# An antibody Fv against a cupin domain protein

The starting design was an antibody Fv for which modelling found no convincing way to sit on its target, a cupin domain-containing protein from Betaproteobacteria.

The starting Fv: VH: EVQLQQSGAELVRPGALVKLSCKASGFTFTGYSFHWVKQRPEQGLEWIGRINPLIGLTIYDPKFQGKASITADTSSNTAYLQLSSLTSEDTAVYYCAREENGSPYGALDYWGQGTSVTVSS VL: DIQMTQSPASLSVSVGETVTITCRASENIYNILAWYQQKQGKSPQLLVYAASNLADGVPSRFSGSGSGTQYSLKINSLQSEDFGNYYCQHDFSGNRLTFGGGTKLEIK

The target: MGGPDYSPVFGGCVEGDRMMVAVMRAPAGKFADLHSHPNEQWIYILEGRLEFHIEDQVQILGPGAVIYIPAEKLHKAGALPDSDCVFFTCKDAASGLHGTKHPE

Predicted complex (target, then binder):
């Protein structure tokens, strides 16, 4: 599975009736553009470190972090330059896989 | 009080298998990942691998693939290191150490007392 | 793979002196570096994390500094309890921890 044009992440996705889950790889040093989507999204970091931006806050989070992205909230994230970030993520299936890129 | 209590010294023969334990207390077990570190006599520190017991994810240094098996039991708050096919090169002190999940720093903020393993013929 | 080169390997000094131990990475490690002290017959103990932050309970005579590929641990006004081994450590993306080779600090 490849990401949309606002995100360089890639990985495998499995879609159930109500939920979709994925294990994704964010390439080192690459950032997704600022975007939003109707889904709530949960992220659990398995490997590497993620620089995460939401609601004017910036955090760097490492393996074992739980990240919650509320529905329709603008966010962007990228792996630190030293390595890829591997993470598990889930969203509801009804709103689709991809969000809406925000013009910066 | 944070504690990582490791199992007692082992004297074993070549080719045998040993399972070391590291019992945690004084903190939430699943809030941390547990690392194993080898130190041969008069030598430096050598990372073996880690486990995140919340999800069961293990990661090993490639050097220890096939040698080490790391597990955890959340019901007893215990991490384990199993070493197989022991040789004299496995004679060392083995430490467990914890790392807070989610931390951006990768630091091991508390270490167990170590378990001495001696492999002799 | 990131190589960590720690120097010196050993150092013989007197109480009251100031000591600097260095750790050099083969590439930028973005301050993801820790320092540990291991006294004879004991387990390692965290001294510094994130290159410059002192761990709880560590005396202020210890300090960490550096950026990029070059990092240092400094011990001001060395005390008798400071003798032992010191290790730097980097965490490559949470999937490979690398220790420096160690520095043995001995009393002169």
């Amino acid at each position: 599975m490849g990401g949309p044009d606002y995100s360089p992440v890639f990985g495998g996705c499995v879609e159930g009736d109500r939920m979709m889950v994925a294990v994704m790889r964010a390439p080192a040093g690459k950032f997704a553009d600022l975007h939003s989507h109707p889904n709530e999204q949960w992220i659990y970091i398995l490997e590497g470190r993620l620089e995460f931006h939401i609601e004017d806050q910036v955090q760097i989070l490492g393996p074992g972090a739980v990240i919650y992205i509320p529905a329709e909230k603008l966010h962007k994230a990228g792996a630190l330059p030293d390595s890829d970030c591997v993470f598990f993520t889930c969203k509801d299936a009804a709103s689709g896989l991809h969000g809406t890129k925000h013009p910066e | 009080e944070v504690q990582l209590q490791q199992s007692g010294a082992e004297l074993v023969r070549p080719g045998a298998l040993v399972k070391l334990s590291c019992k945690a207390s004084g903190f939430t077990f699943t809030g941390y990942s547990f690392h194993w570190v080898k130190q041969r006599p008069e030598q430096g520190l050598e990372w073996i691998g880690r486990i995140n017991p919340l999800i069961g994810l293990t990661i090993y240094d490639p050097k220890f693939q096939g040698k080490a098996s790391i597990t955890a039991d959340t019901s007893s708050n215990t991490a384990y290191l199993q070493l197989s096919s022991l040789t004299s090169e496995d004679t060392a002190v083995y430490y467990c150490a914890r790392e807070e999940n989610g931390s951006p720093y990768g630091a091991l903020d508390y270490w167990g007392q170590g378990t001495s393993v001696t492999v002799s013929s | 793979d990131i190589q960590m080169t720690q120097s010196p390997a050993s150092l013989s000094v007197s109480v009251g002196e100031t000591v600097t131990i260095t750790c050099r990475a083969s590439e930028n490690i973005y301050n993801i570096l820790a320092w540990y002290q291991q006294k004879q017959g004991k387990s390692p103990q965290l001294l510094v994390y994130a290159a410059s932050n002192l761990a709880d309970g560590v005396p202020s005579r210890f300090s960490g500094s550096g950026s990029g590929t070059q990092y240092s641990l400094k011990i001001n006004s060395l005390q008798s309890e400071d003798f032992g081994n010191y290790y730097c450590q980097h965490d490559f993306s949470g999937n490979r921890l690398t220790f420096g080779g160690g520095t043995k600090l001995e009393i002169k």

Every structure and outcome here was computed, and none was checked at the bench. Each candidate was built on, and compared with, the best design so far, which I'll call the reference. Binder residues are marked VH or VL, and numbering is sequential along each chain, with no antibody scheme applied.

## CDR-H2 and CDR-L3

The first candidate combined VH I55F with VL D91Y and F92Y. The model said this weakened the interface. Neither design settled into a reliable position, so no contacts could explain the difference, and the start remained the reference.

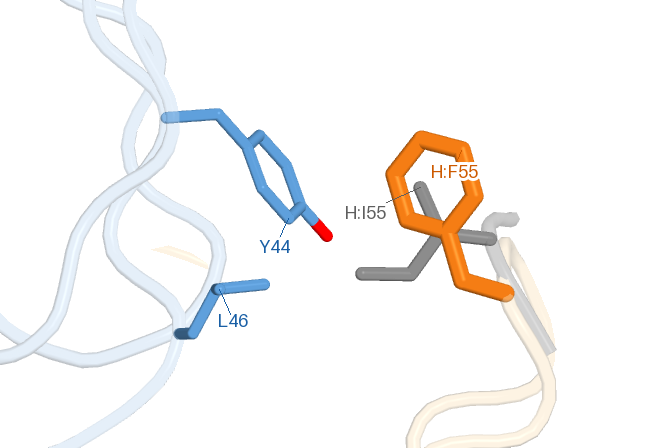
VH I55F near target Y44 and L46, with the old side chain gray, the new one orange and target residues blue. The close-ups each come from a single predicted structure, whose polar contacts are dashed; only those that persist from model to model count as bonds in the text.

The next change was VL S93G with N95R, and the predicted effect was a far tighter hold. The Fv now had a defined position. VL G93 made a backbone-to-backbone hydrogen bond with target G48, a close approach that losing the side chain may have allowed. VL R95 lay against target E47, formed a salt bridge with it and hydrogen-bonded to S83, despite the nearby positive charge of target R25. The mutations' shares could not be separated, and both entered the reference.

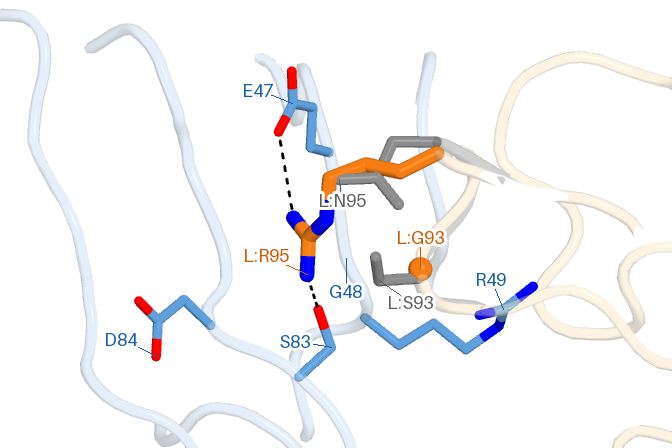
VL S93G and N95R with target E47, G48, R49, S83 and D84.

## CDR-L1 and the target loop around D82

One would expect the next variant, VL I32W, to bind far more tightly than the reference. Isoleucine had rested only on target R49, whereas tryptophan also reached I60, L80 and D82, and VH P104 gained contact with R49. The broad indole ring probably covered surface that the smaller side chain could not span. This became the reference.

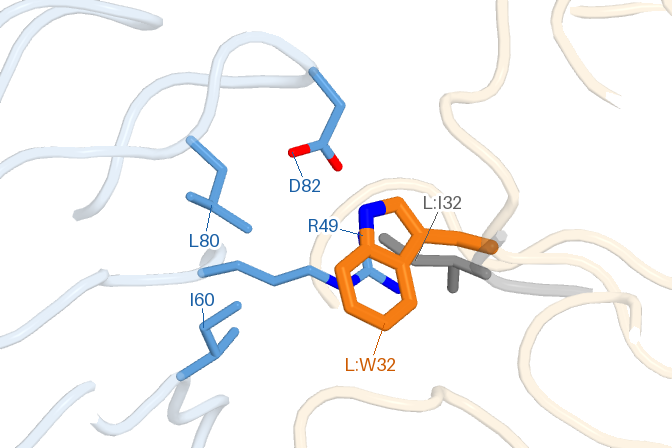
VL I32W with target R49, I60, L80 and D82.

VL Y30K: a far worse binder, by prediction. Tyrosine had lain against target P81 and D82, but lysine kept only P81. VL F92 also lost target S83, and VL R95 lost its hydrogen bonds to S83 and D84. Acidic as this loop was, it seemed to prefer a ring here to a positive charge. The tyrosine stayed.

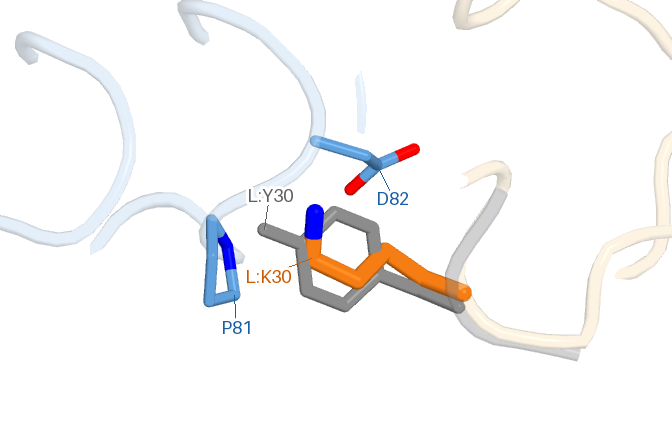
VL Y30K beside target P81 and D82.

## Around target Y44, E47 and S83

Per the model, VH N52E with VL F92K and L97I probably left recognition intact. VH E52 kept asparagine's hydrogen bond to target Y44 and added packing against it. VL K92 still met target S83 and gained a hydrogen bond to the D82 backbone, while VL residue 97 made no lasting contact in either form. Elsewhere, VH I59 gained target E47 and VH L54 lost Y44. With no net benefit, the reference stood.

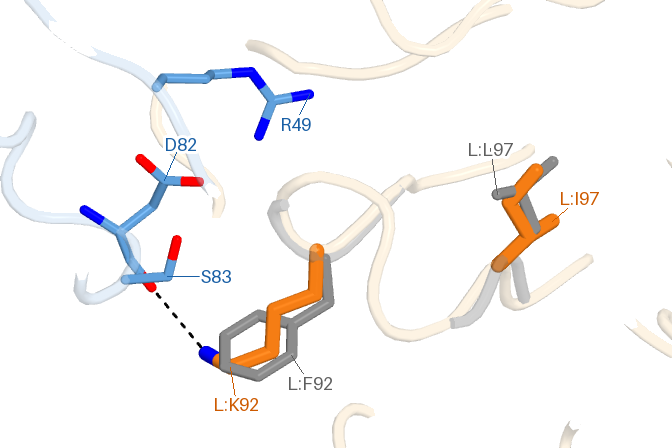
VL F92K and L97I with target R49, D82 and S83.

With just VH N52E and VL F92K in place, predicted binding was again about the same as for the reference. The glutamate added the same packing on target Y44, and the lysine traded contact with S83 for the D82 backbone bond. New contacts did not guarantee a gain, and the pair was set aside.

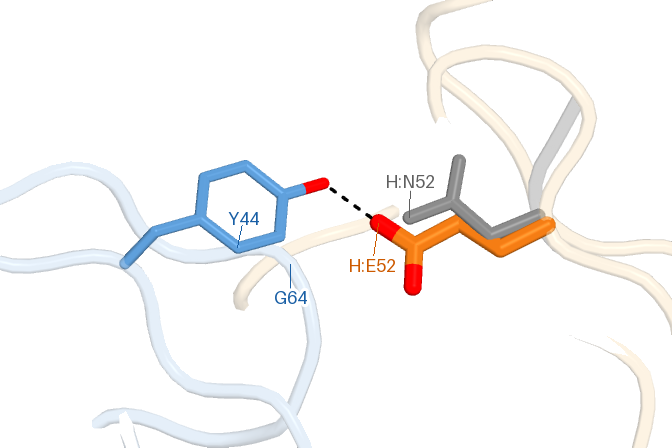
VH N52E with target Y44 and G64.

The model said VL Y30T with R95L greatly weakened the interface. Threonine only grazed target D82 and no longer reached P81. Leucine still lay against target E47 but could supply neither arginine's salt bridge nor its hydrogen bonds, and VL D91 lost its salt bridge to target R49. Either mutation could have been costly, and neither was kept.

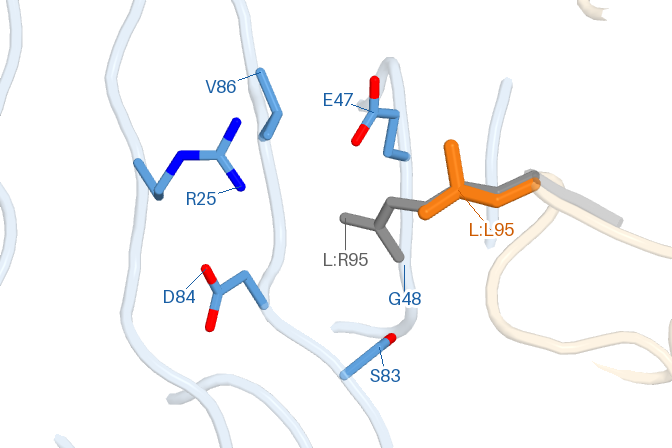
VL R95L among target R25, E47, S83 and D84.

## CDR-H3, CDR-L3 and their neighbours

The change to VH L57F, N101D and G102Y gave a far looser predicted hold. In the reference, VH L57 brushed target L46, VH N101 rested on G64, and VH G102 bonded backbone to backbone with G62 and P63. The candidate could not be placed reliably and was dropped. Tyrosine may have obstructed that close backbone approach, though it was not tested alone.

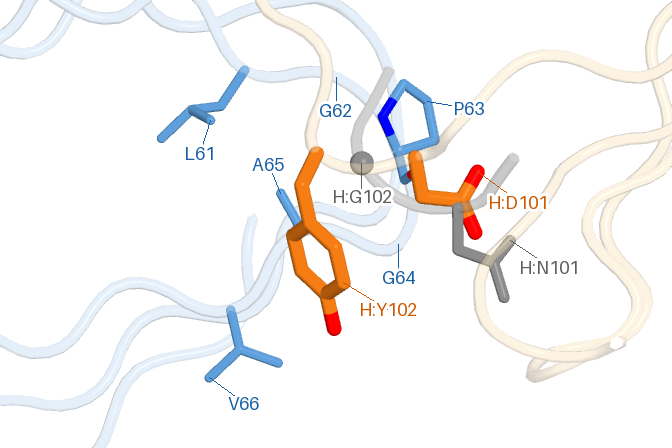
VH G102Y and N101D beside target G62, P63 and G64.

One would expect VH I55F with VL F92R to bind more weakly than the reference. VH F55 met target Y44 as isoleucine had, and VL R92 kept S83 while bonding to the D82 backbone. However, VL D91 lost its salt bridge to target R49, and VL R95 its bonds to S83 and D84. Those losses plausibly outweighed the gain, and the reference stayed.

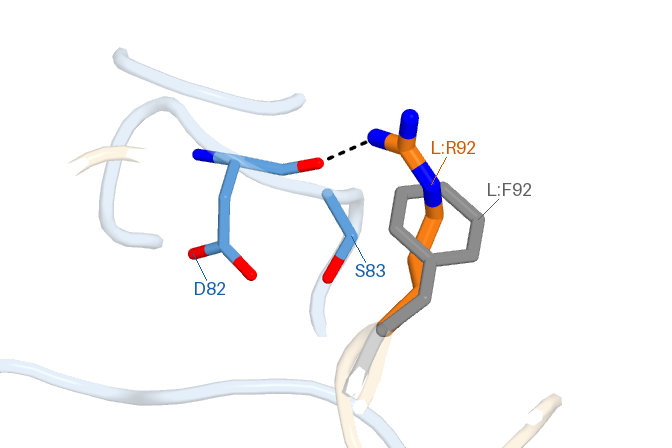
VL F92R beside target D82 and S83.

VH S103K with VL G93Y and R95H: a far worse binder in the model, with no dependable placement. VH S103 had only skimmed target G62 and P63, whereas the VL residues had held G48, E47, S83 and D84. Crowding the glycine site and replacing arginine with a shorter, mostly neutral histidine were the likelier causes. Nothing carried forward.

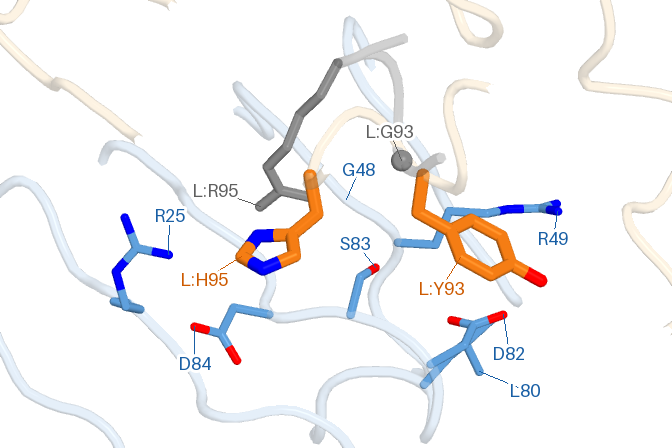
VL G93Y and R95H with target R25, G48, S83 and D84.

Per the model, VL L97I alone probably impaired recognition, and it was not kept. Neither side chain touched the target consistently, but the salt bridge from VL D91 to target R49 disappeared. An indirect shift in CDR-L3 was possible, though the contacts did not settle this, and the same mutation had seemed harmless alongside VH N52E and VL F92K.

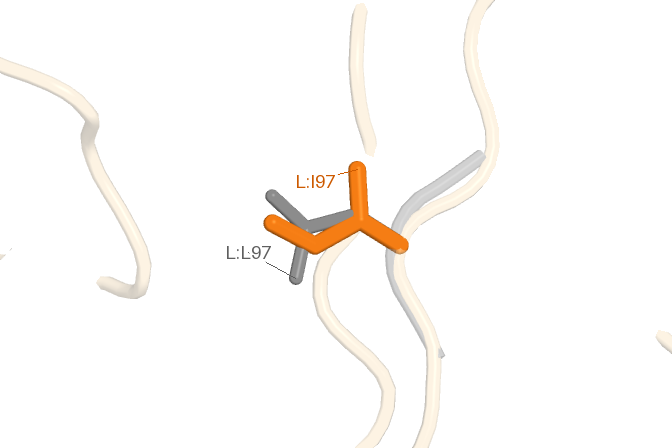
VL L97I, with no target residue near enough to draw.

With VH R50Y and G102N and VL G93S in place, predicted binding was far weaker than for the reference, which stayed. No clear binding position remained. VH R50 had made only glancing contact with target P63, but both glycines had bonded to the target backbone. Even modest side chains may have been too much at one or both sites.

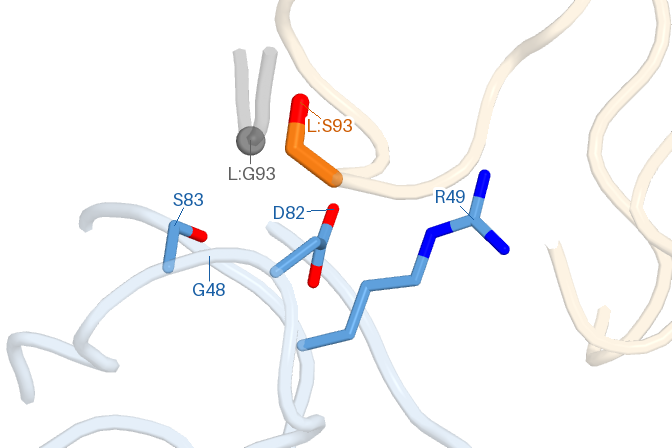
VL G93S with target G48, R49, D82 and S83.

The model said VH G106P with VL G93I weakened the interface sharply, leaving the Fv's position uncertain. VH G106 had lightly touched target R49, and proline could have distorted its loop. Branched isoleucine could equally have blocked the approach of VL residue 93 to target G48. Both glycines were retained.

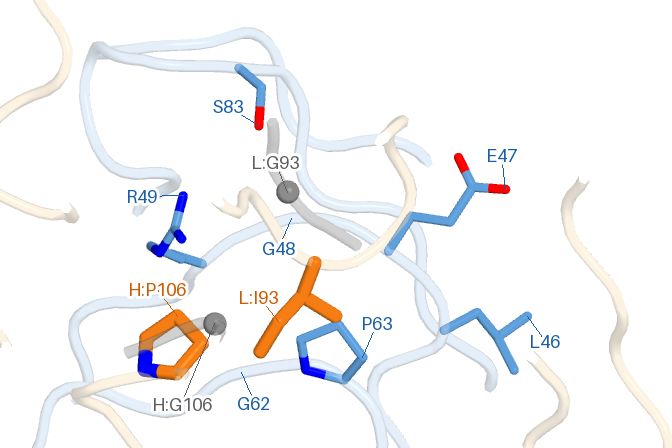
VL G93I and VH G106P, overlaid on the earlier design's pose, with target E47, G48, R49 and P63.

Then came VH N101G and G106A with VL F92W, and the computed hold was far looser. VH G101 merely brushed target P63 and G64, where asparagine had pressed against G64, and VH A106 stayed marginal at R49. VL W92 lost phenylalanine's contact with target S83. Beyond these sites, VH P104 lost target L61, VL W32 lost I60, and VL D91 lost its backbone hydrogen bond to R49, suggesting a wider disturbance. The candidate was discarded.

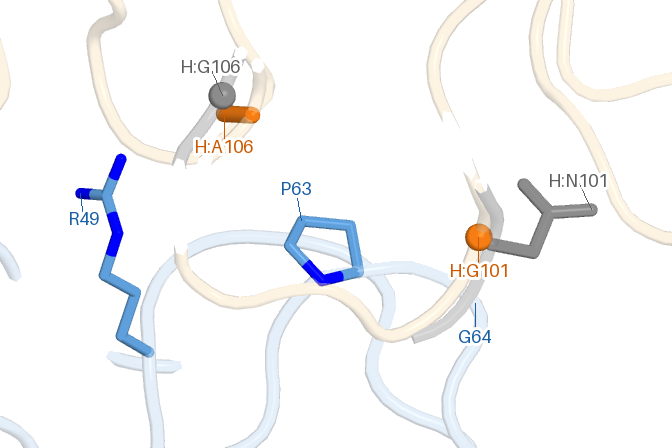
VH N101G and G106A with target R49, P63 and G64.

## The target stretch from Y44 to R49

One would expect VH N52E, I59K and E99I together to bind more tightly than the reference. VH I59 had hardly reached target E47, whereas lysine lay along it and formed a salt bridge. VH E52 again added packing to its hydrogen bond with target Y44, and VH residue 99 had no persistent contact before or after. VL D91 lost its salt bridge to target R49. Since earlier combinations containing VH N52E had been neutral, the lysine was a plausible source of the gain, but no candidate isolated it. All three entered the reference.

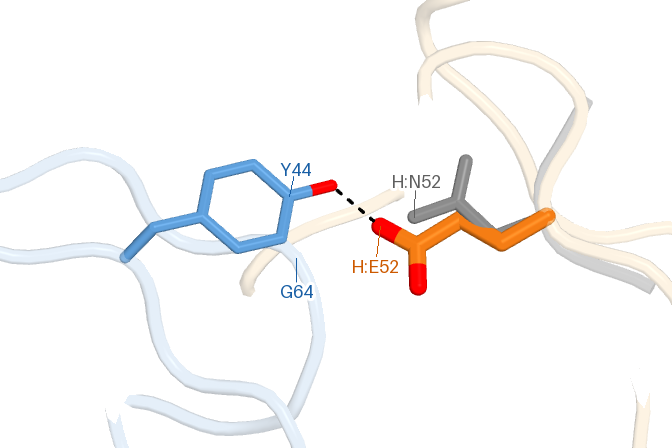
VH N52E beside target Y44 and G64.

VL D91Y with G94T: predicted to be a far worse binder, and not kept. VL D91 had made a backbone hydrogen bond to target R49, and VL G94 had just reached P63. The candidate found no trustworthy position, perhaps because the added bulk reshaped CDR-L3 around VL G93.

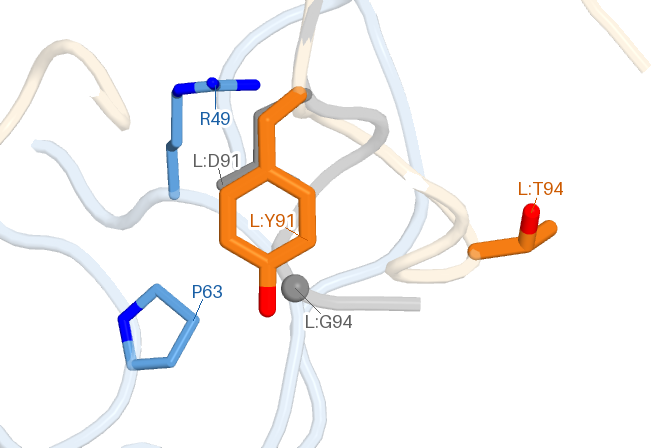
VL G94T and D91Y, overlaid on the earlier design's pose, with target R49 and P63.

Per the model, VH L54E and L57M with VL F92Q probably left recognition intact. Glutamate gave up most of leucine's contact with target Y44, methionine settled against the previously grazed L46, and glutamine lost S83. Gains and losses may have cancelled, and the reference was unchanged.

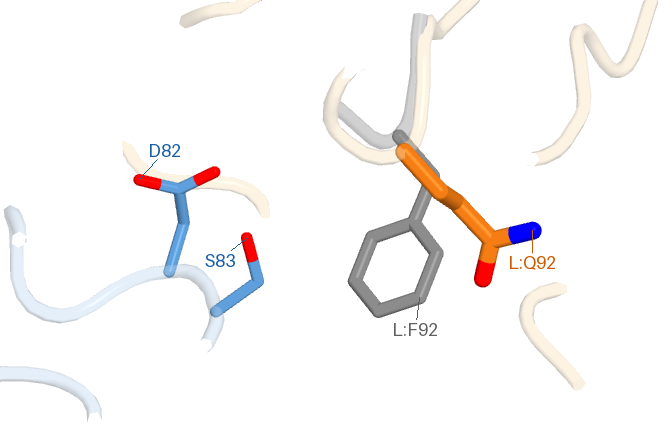
VL F92Q beside target D82 and S83.

## The whole interface

The best design carried VH N52E, I59K and E99I with VL I32W, S93G and N95R. It was predicted to bind far better than the start, through a confidently modelled interface.

Its sequence: VH: EVQLQQSGAELVRPGALVKLSCKASGFTFTGYSFHWVKQRPEQGLEWIGRIEPLIGLTKYDPKFQGKASITADTSSNTAYLQLSSLTSEDTAVYYCARIENGSPYGALDYWGQGTSVTVSS VL: DIQMTQSPASLSVSVGETVTITCRASENIYNWLAWYQQKQGKSPQLLVYAASNLADGVPSRFSGSGSGTQYSLKINSLQSEDFGNYYCQHDFGGRRLTFGGGTKLEIK

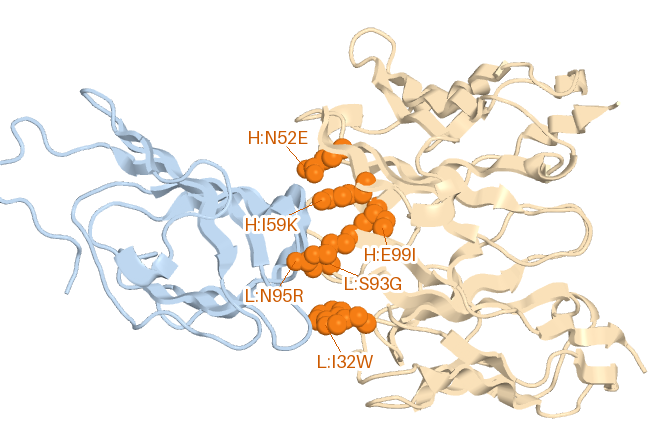
The final complex, with the target pale blue, the binder pale orange and side chains that differ from the start as orange spheres.

So what did this target want? The predictions favored aromatic side chains in CDR-L1: tryptophan at VL 32 across target R49, I60, L80 and D82, and tyrosine at VL 30 against P81 and D82. Single mutations supported both. On the evidence of combinations, they also favored long, positive side chains at VL 95 and VH 59 around target E47, and glycines at VL 93 and VH 102 for backbone bonding to target G48 and to G62 and P63, respectively.

Around these, VH P104 covered target R49, I60 and L61, VH N101 met G64, and VL D91 made a backbone hydrogen bond to R49. VH E52, L54 and I55 gathered around target Y44. VL 92 appeared more permissive, accepting lysine or glutamine in neutral combinations.

The predictions argued against adding side chains at the backbone-bonding glycines, removing the ring at VL 30 or the arginine at VL 95, and gaining a peripheral contact at the cost of that arginine's hydrogen bonds.